Interviewer: The target is LptC, the periplasmic protein of the LPS export ABC transporter, from Betaproteobacteria. Its sequence is: MKKLVWLAALVVLFYGHSRWMLSESRVLPWIEKHEQAVFEQKEGVCNHFTWDTKVSVRANHAKGEWQLDGDKAYMCDYIRAANATVRLLKPQIHTDTELVSLQRSGFPWMSAEVKVQQTTRFELPGRPTLTETGETTYVLRRTVKGMQIAEMTTRSEGNFPR

The starting binder is an antibody Fv, numbered sequentially along each chain: VH: QITLKESGPTLVKPTQTLTLTCTFSGFSPNNPYIIDSWIRQPPGKALEWLASIYRSYFDVYNPSLKSRLTVTKDTSKNQVVLTMTNMDPVDTATYYCARFHAGDLKYWGQGTLVTVSS VL: DIQMTQSPSSLSTSVGDRVTITCRASQDINKYVAWYQQKPGKAPKLLIYDATSLASGVASRFSGSGSGTDFTFTISSLQPEDVATYFCQQYYSASLTFGQGTKLEIK

A model of the two together, with the target as the first chain:
């Protein structure tokens, strides 16, 4: 009886801490830091994804639609390609990220579904400013490795010229 | 199964314009971070980079050849087109298209030999 | 333009021997070097990227090392199928450049 009461208290404290760790004040800065690390070629960015990550991207630009469905390996290759583009072309990149919604769920595997609205501007000398606006839905999971992305869905539009 | 295939003339006369087409298959369409490149290799000589196109619209050229080169991409056809003006016998080479995986050239076409002679 | 100076230009050695090929960049290019194998009449094949990373499906006897300006490509134990020309390539800048190549032969 006494051991069962102590166990229940530990479960409640664990749940409360997990829920707090998935609050807006922790989640949004984490997402912004992750996105910055992608463009800055930070080592270990690929560890931000769970082993079973699912990714879906739908991007609509003046010259066509980009779409992909993939896993962690594909996302890591995509990040490496984005890094190369930034390193080789050296654009100035400005991203404004706003929280649209946050929905926490799950027990004992606490997770958060986070929707953000993003506007990214790419500036290169002698070229028009390129703007991409979109919404990304992250499913974040707290793991022993820290915060990780289990799912990522993006829908975006841009003004990329011919 | 990922493939690249170069197509175009194999014989060109001096002063003519060369147009080569690279057709891609087995790739996800419309990936915005795709970098496609043209590289040539004169017989028995080193590889020489000609041009790259980033995200279907940022074209970059070898400075020594820039005035003679144009690269464009048609994402609806999965094709990249190289145009090289004022061909000369020294431009005889095998021409490759390649698609890279972050700056390294992971995927290569089979190459096409273009001979420039009278 | 970043020049890639490769040495030796040719190398003849025996099966089982360790092979070392070097590239020097004309400026600091961090880790952004790749190594390719090219057999006669064939397109180059990527072996090493980012100076040290083995490309998918490439045998473990191939390796790369170095950073900054000096880079080394190594075959730990030469096999008969490794007869080819080997190239380094920098991708630190958008103006890609290649080494002149090393022709590898078996004695």

Where do the two meet?

Designer: Mostly along a helical stretch of the target that includes Y78, R80, A81, R87, L88 and L89. Heavy-chain CDR-H1 also reaches target W66, and CDR-H2 reaches target L124, R127 and L130. The structures and outcomes here all come from computational predictions assessed at the interface, and none is measured.

Interviewer: The first step is heavy-chain N30->D, in CDR-H1. How does it fare?

Designer: It comes out level with the start in the prediction. The asparagine hydrogen-bonds to the backbone of target E65 and rests against E65 and W66, while the aspartate only grazes W66. Elsewhere, CDR-H1 gains contacts with target Q67 and F39, and the light chain loses its hold on target R80. These shifts may offset each other, and the swap is not kept.

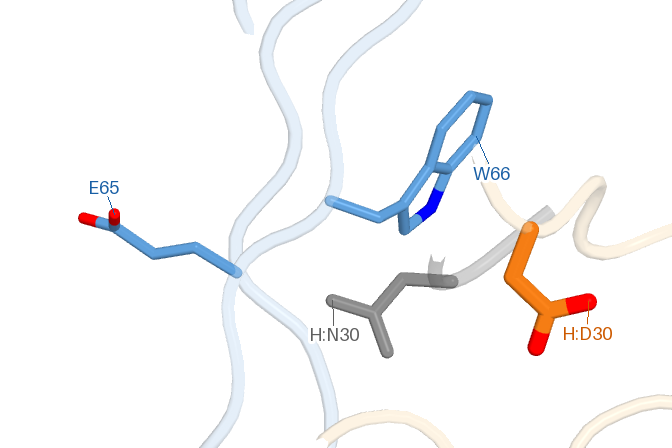
Heavy-chain N30->D, with the old side chain in gray, the new one in orange, and target E65 and W66 in blue. Here and below, any dashes link polar atoms that lie close in one sampled model; the description keeps to bonds found in a majority of the models.

Interviewer: What about heavy-chain R55->N, in CDR-H2?

Designer: The prediction is about the same, so arginine stays. It lies against target F160, whereas the shorter, neutral asparagine just brushes target T85. That suggests neither the charge nor the F160 contact matters much here.

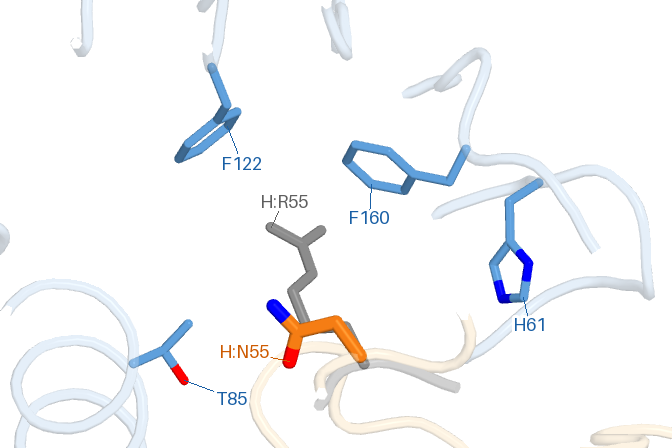
Heavy-chain R55->N, with target H61, T85, F122 and F160.

Interviewer: And removing that side chain with heavy-chain R55->G?

Designer: Neither ahead nor behind. Glycine gives up target F160 and finds no lasting contact of its own. Light-chain Y49 and D50 also let go of target R80. The interface seems able to spare all of this, and the start remains the best design so far.

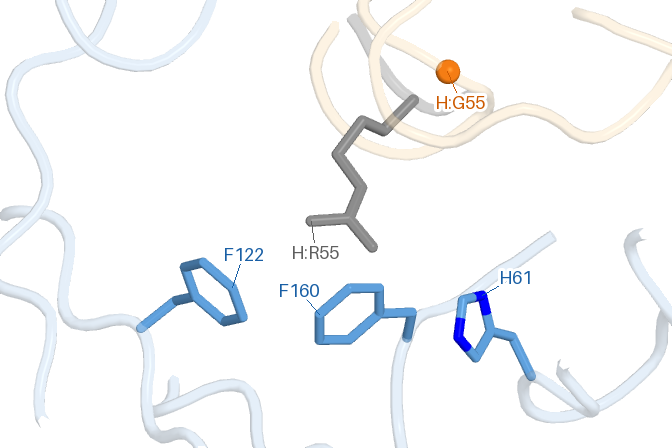
Heavy-chain R55->G, with target H61, F122 and F160.

Interviewer: What does light-chain D50->N do, in CDR-L2?

Designer: It ties with the start and is set aside. Asparagine has a similar shape but no charge, so the salt bridge to target R80 goes, along with the contact between light-chain Y49 and that arginine. Heavy-chain D104 still pairs with R80, which may be why the loss costs so little.

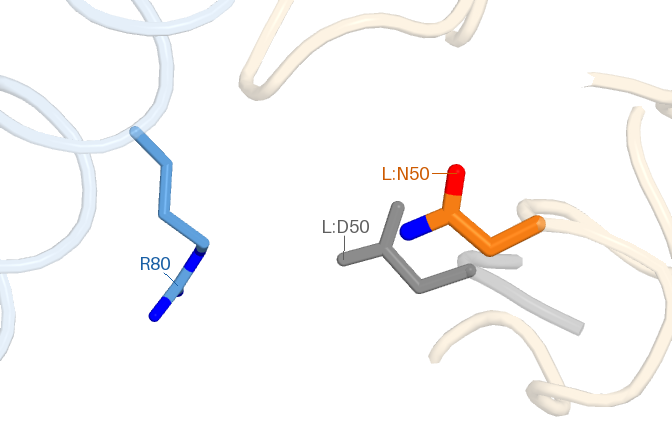
Light-chain D50->N, with target R80.

Interviewer: How does heavy-chain R55->Q compare?

Designer: It comes out even, and the start stands. Glutamine only skims target T85 and F160, where arginine sits against F160. Heavy-chain Y54 picks up T85, and the backbone of light-chain Y92 hydrogen-bonds to target R87, but these additions bring no clear predicted advantage.

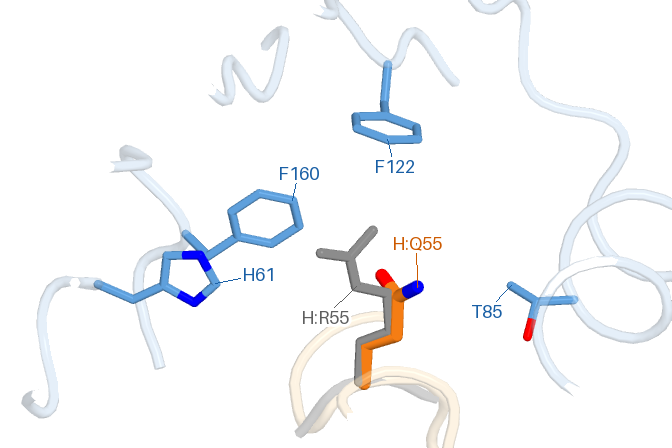
Heavy-chain R55->Q, with target H61, T85, F122 and F160.

Interviewer: In the same loop, what happens with heavy-chain F58->Y?

Designer: That comes out ahead in the prediction and becomes the best design so far. Both rings lie against target L89, L124 and R127, though tyrosine drops L130. Next door, heavy-chain D59 gains a salt bridge to target R162, while light-chain Y49 and D50 lose target R80. A ring with a polar tip may suit this border between leucines and an arginine. The hydroxyl shows no hydrogen bond to the target, however, so the benefit could be indirect.

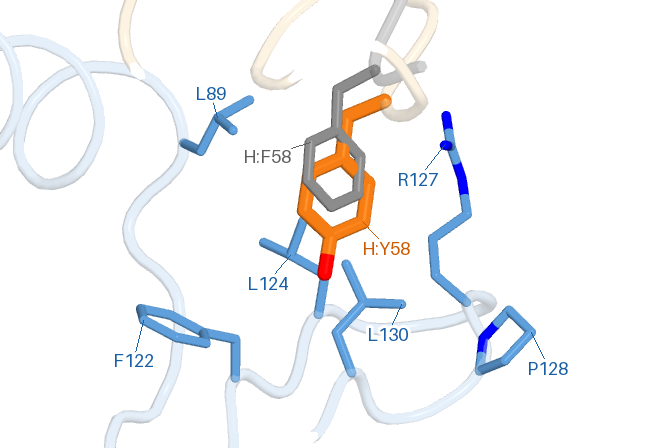
Heavy-chain F58->Y, with target L89, F122, L124, R127, P128 and L130.

Interviewer: With that tyrosine in place, what about heavy-chain Y33->G, in CDR-H1?

Designer: The design falls behind in the prediction, so the swap is dropped. Tyrosine covers target Y78, A81, A82 and T85 on the helix, while glycine loses Y78 and hardly reaches the rest. Heavy-chain R55 also loses target F122, and the salt bridge from heavy-chain D59 to target R162 breaks. Glycine probably leaves this largely nonpolar surface uncovered, and it may loosen the loop too.

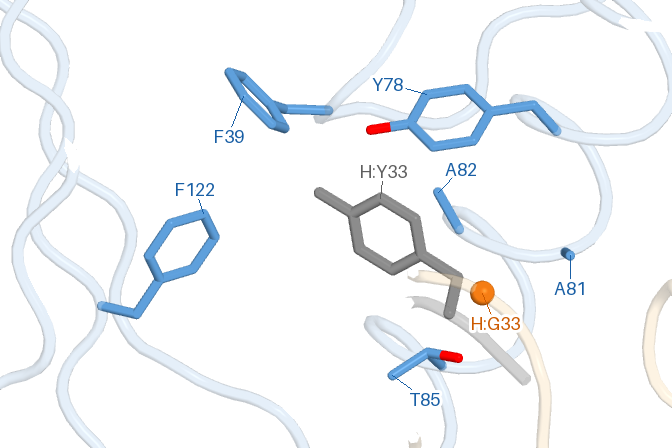
Heavy-chain Y33->G, with target F39, Y78, A81, A82, T85 and F122.

Interviewer: And heavy-chain Y54->F, in CDR-H2?

Designer: No real change, and tyrosine is retained. Either ring sits on target L88 and L89, with phenylalanine adding T85. Light-chain A94 gains L88, while heavy-chain D59 loses its pairing with target R162. The hydroxyl appears dispensable, as one might expect against leucines.

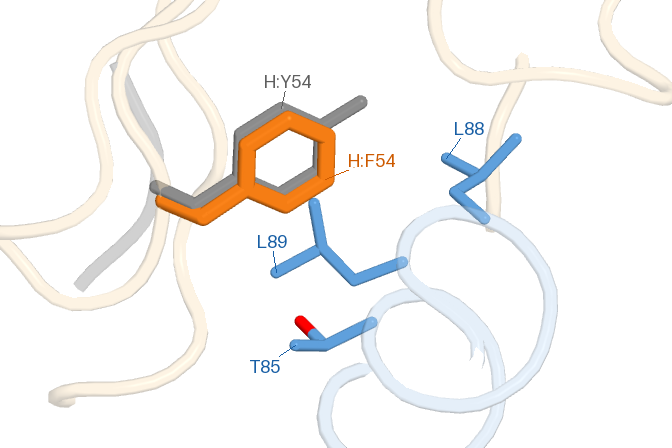
Heavy-chain Y54->F, with target T85, L88 and L89.

Interviewer: Where does heavy-chain R55->M land?

Designer: Level with the best design so far, so it is not carried forward. In this background arginine leans on target T85 and F122, and methionine does the same, although heavy-chain Y57 loses target F160. Methionine plausibly stands in for the nonpolar stem of arginine.

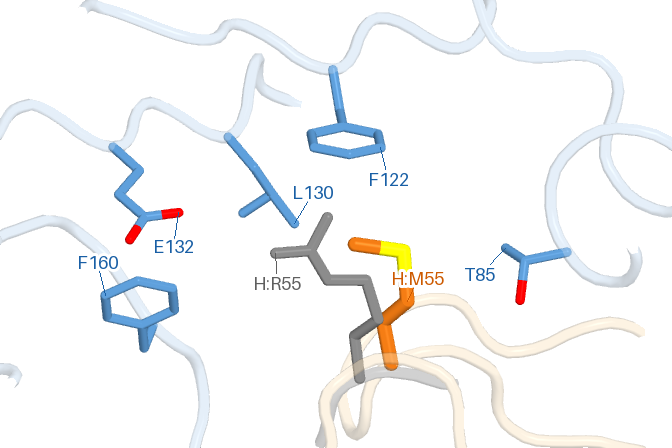
Heavy-chain R55->M, with target T85, F122, L130, E132 and F160.

Interviewer: The next step is heavy-chain Y33->V. What is the result?

Designer: Valine comes out ahead in the prediction and is kept alongside heavy-chain Y58. It holds target Y78 and A81 but gives up the tyrosine's contacts with A82 and T85. CDR-H2 changes too. Heavy-chain R55 hydrogen-bonds to the backbone of target P161, and heavy-chain Y57 meets target R127 and hydrogen-bonds to the backbone of P128. In exchange, heavy-chain Y54, R55 and Y57 lose target L88, F122 and F160, respectively. Taken with glycine, this suggests position 33 needs some nonpolar bulk, and that a compact side chain lets the neighboring loop settle better.

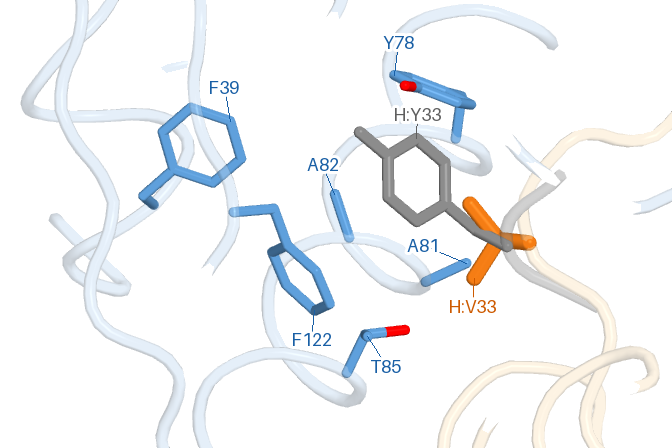
Heavy-chain Y33->V, with target F39, Y78, A81, A82, T85 and F122.

Interviewer: How does heavy-chain N30->D behave in this background?

Designer: It is again a draw, and asparagine stays. Both residues now rest against target W66, with no contacts changing elsewhere. The position seems to tolerate a negative charge on a side chain of the same size.

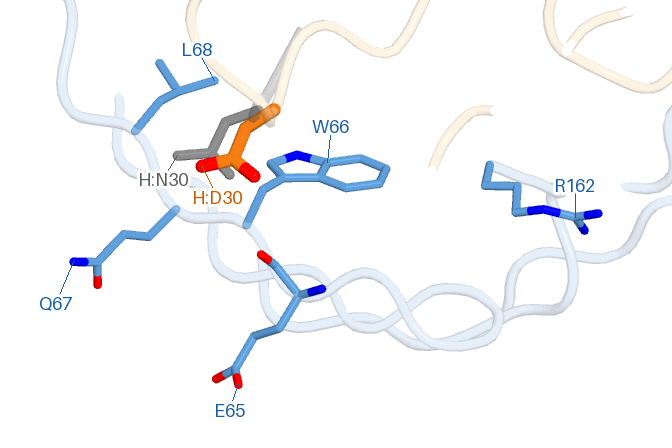
Heavy-chain N30->D, with target E65, W66, Q67, L68 and R162.

Interviewer: And heavy-chain N30->Y?

Designer: In the prediction it comes out behind, and it is discarded. Asparagine touches target W66, but tyrosine makes no stable contact, and heavy-chain P32 loses W66 as well. Since aspartate is tolerated, size is the likely problem: the ring may shift this part of the loop off the tryptophan.

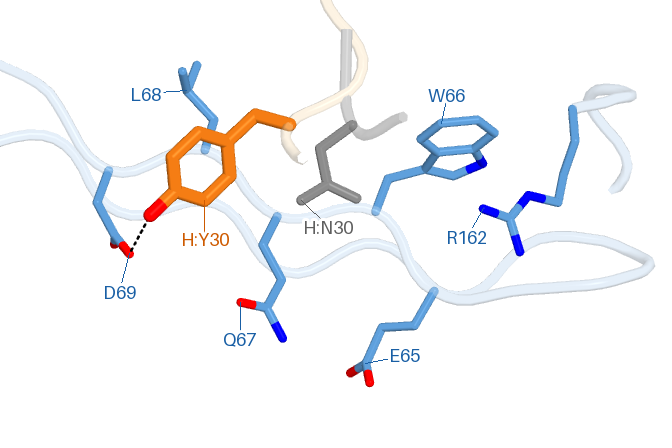
Heavy-chain N30->Y, with target E65, W66, Q67, L68, D69 and R162.

Interviewer: What comes of heavy-chain Y57->V, in CDR-H2?

Designer: It comes out far behind in the prediction, so tyrosine stays. The tyrosine spans target F122, L124, R127, L130 and P161 and hydrogen-bonds to the backbone of P128. Valine is left with P161 and a hydrogen bond from its own backbone to R127. Heavy-chain R55 also loses its bond to P161. Heavy-chain Y58 gains L130 and the backbone of heavy-chain D59 bonds to R127, without making up the difference. Valine is apparently too short to cover this broad, mostly hydrophobic patch.

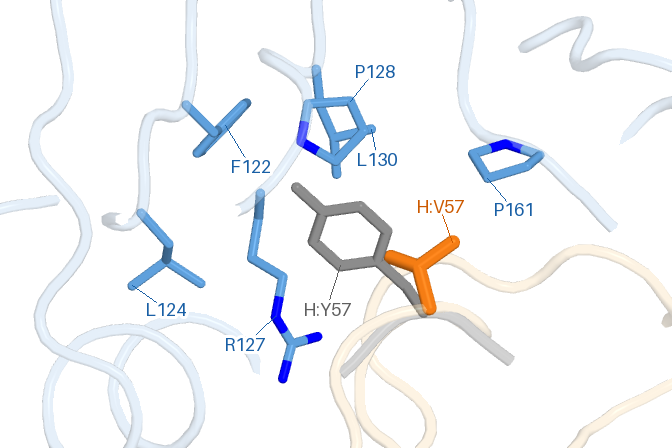
Heavy-chain Y57->V, with target F122, L124, R127, P128, L130 and P161.

Interviewer: How about heavy-chain I35->H, in CDR-H1?

Designer: The prediction puts it ahead, and it is kept. Isoleucine only grazes target T85 and L88, and histidine only T85, so its own contacts do not explain the gain. Elsewhere, heavy-chain Y54 trades T85 for L88, and the backbone of heavy-chain A102 gains a hydrogen bond to target R87. Histidine may act by adjusting how the surrounding loops meet the helix.

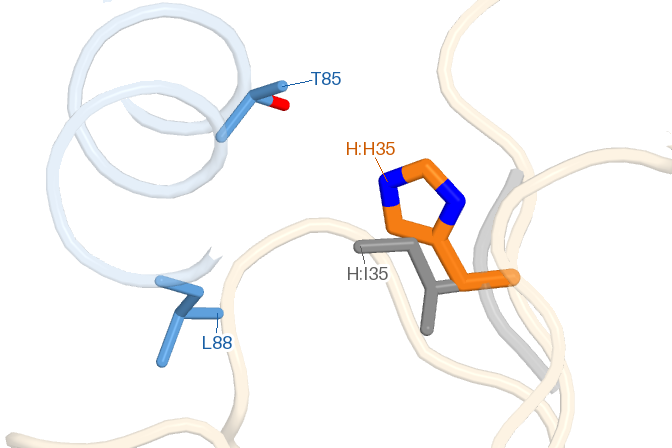
Heavy-chain I35->H, with target T85 and L88.

Interviewer: Which design is best overall?

Designer: The one combining heavy-chain F58->Y, Y33->V and I35->H. It comes out far ahead of the start in the prediction, and its interface is modelled with confidence. Its sequence is: VH: QITLKESGPTLVKPTQTLTLTCTFSGFSPNNPVIHDSWIRQPPGKALEWLASIYRSYYDVYNPSLKSRLTVTKDTSKNQVVLTMTNMDPVDTATYYCARFHAGDLKYWGQGTLVTVSS VL: DIQMTQSPSSLSTSVGDRVTITCRASQDINKYVAWYQQKPGKAPKLLIYDATSLASGVASRFSGSGSGTDFTFTISSLQPEDVATYFCQQYYSASLTFGQGTKLEIK

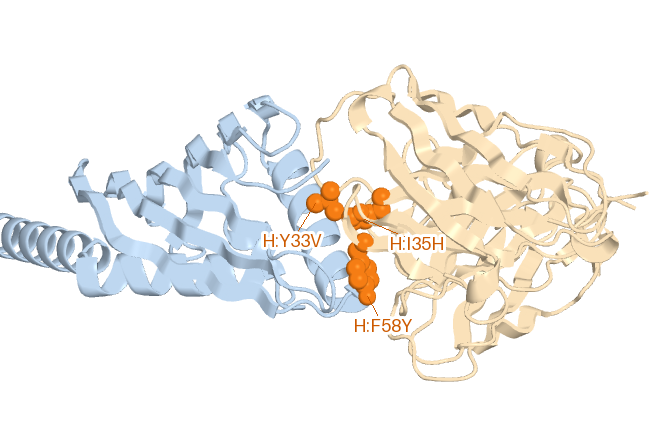
The whole final complex, with the target in pale blue, the binder in pale orange, and the side chains that differ from the start as orange spheres.

Interviewer: So what does this target want from a binder?

Designer: The predictions favor an aromatic CDR-H2. The clearest case is heavy-chain Y57, spread across the patch around target F122, L124 and L130. Tyrosine is preferred to phenylalanine at heavy-chain 58, while either ring serves at 54, against target L88 and L89. In heavy-chain CDR-H1, they favor compact, nonpolar valine at 33 against target Y78 and A81, histidine at 35, and a small polar residue at 30.

The target's arginines have partners in the final model too. Heavy-chain D59 pairs with target R127, and heavy-chain D104 and light-chain D50 with target R80, while backbone groups from both chains bond to target R87. Of those acids only D50 is varied, and its charge appears optional. Heavy-chain 55 looks permissive as well, though its swaps all precede its bond to target P161.

What the predictions disfavor, all on the heavy chain, is a bulky ring at 30, no side chain at 33 and, above all, shrinking the tyrosine at 57 to something as small as valine.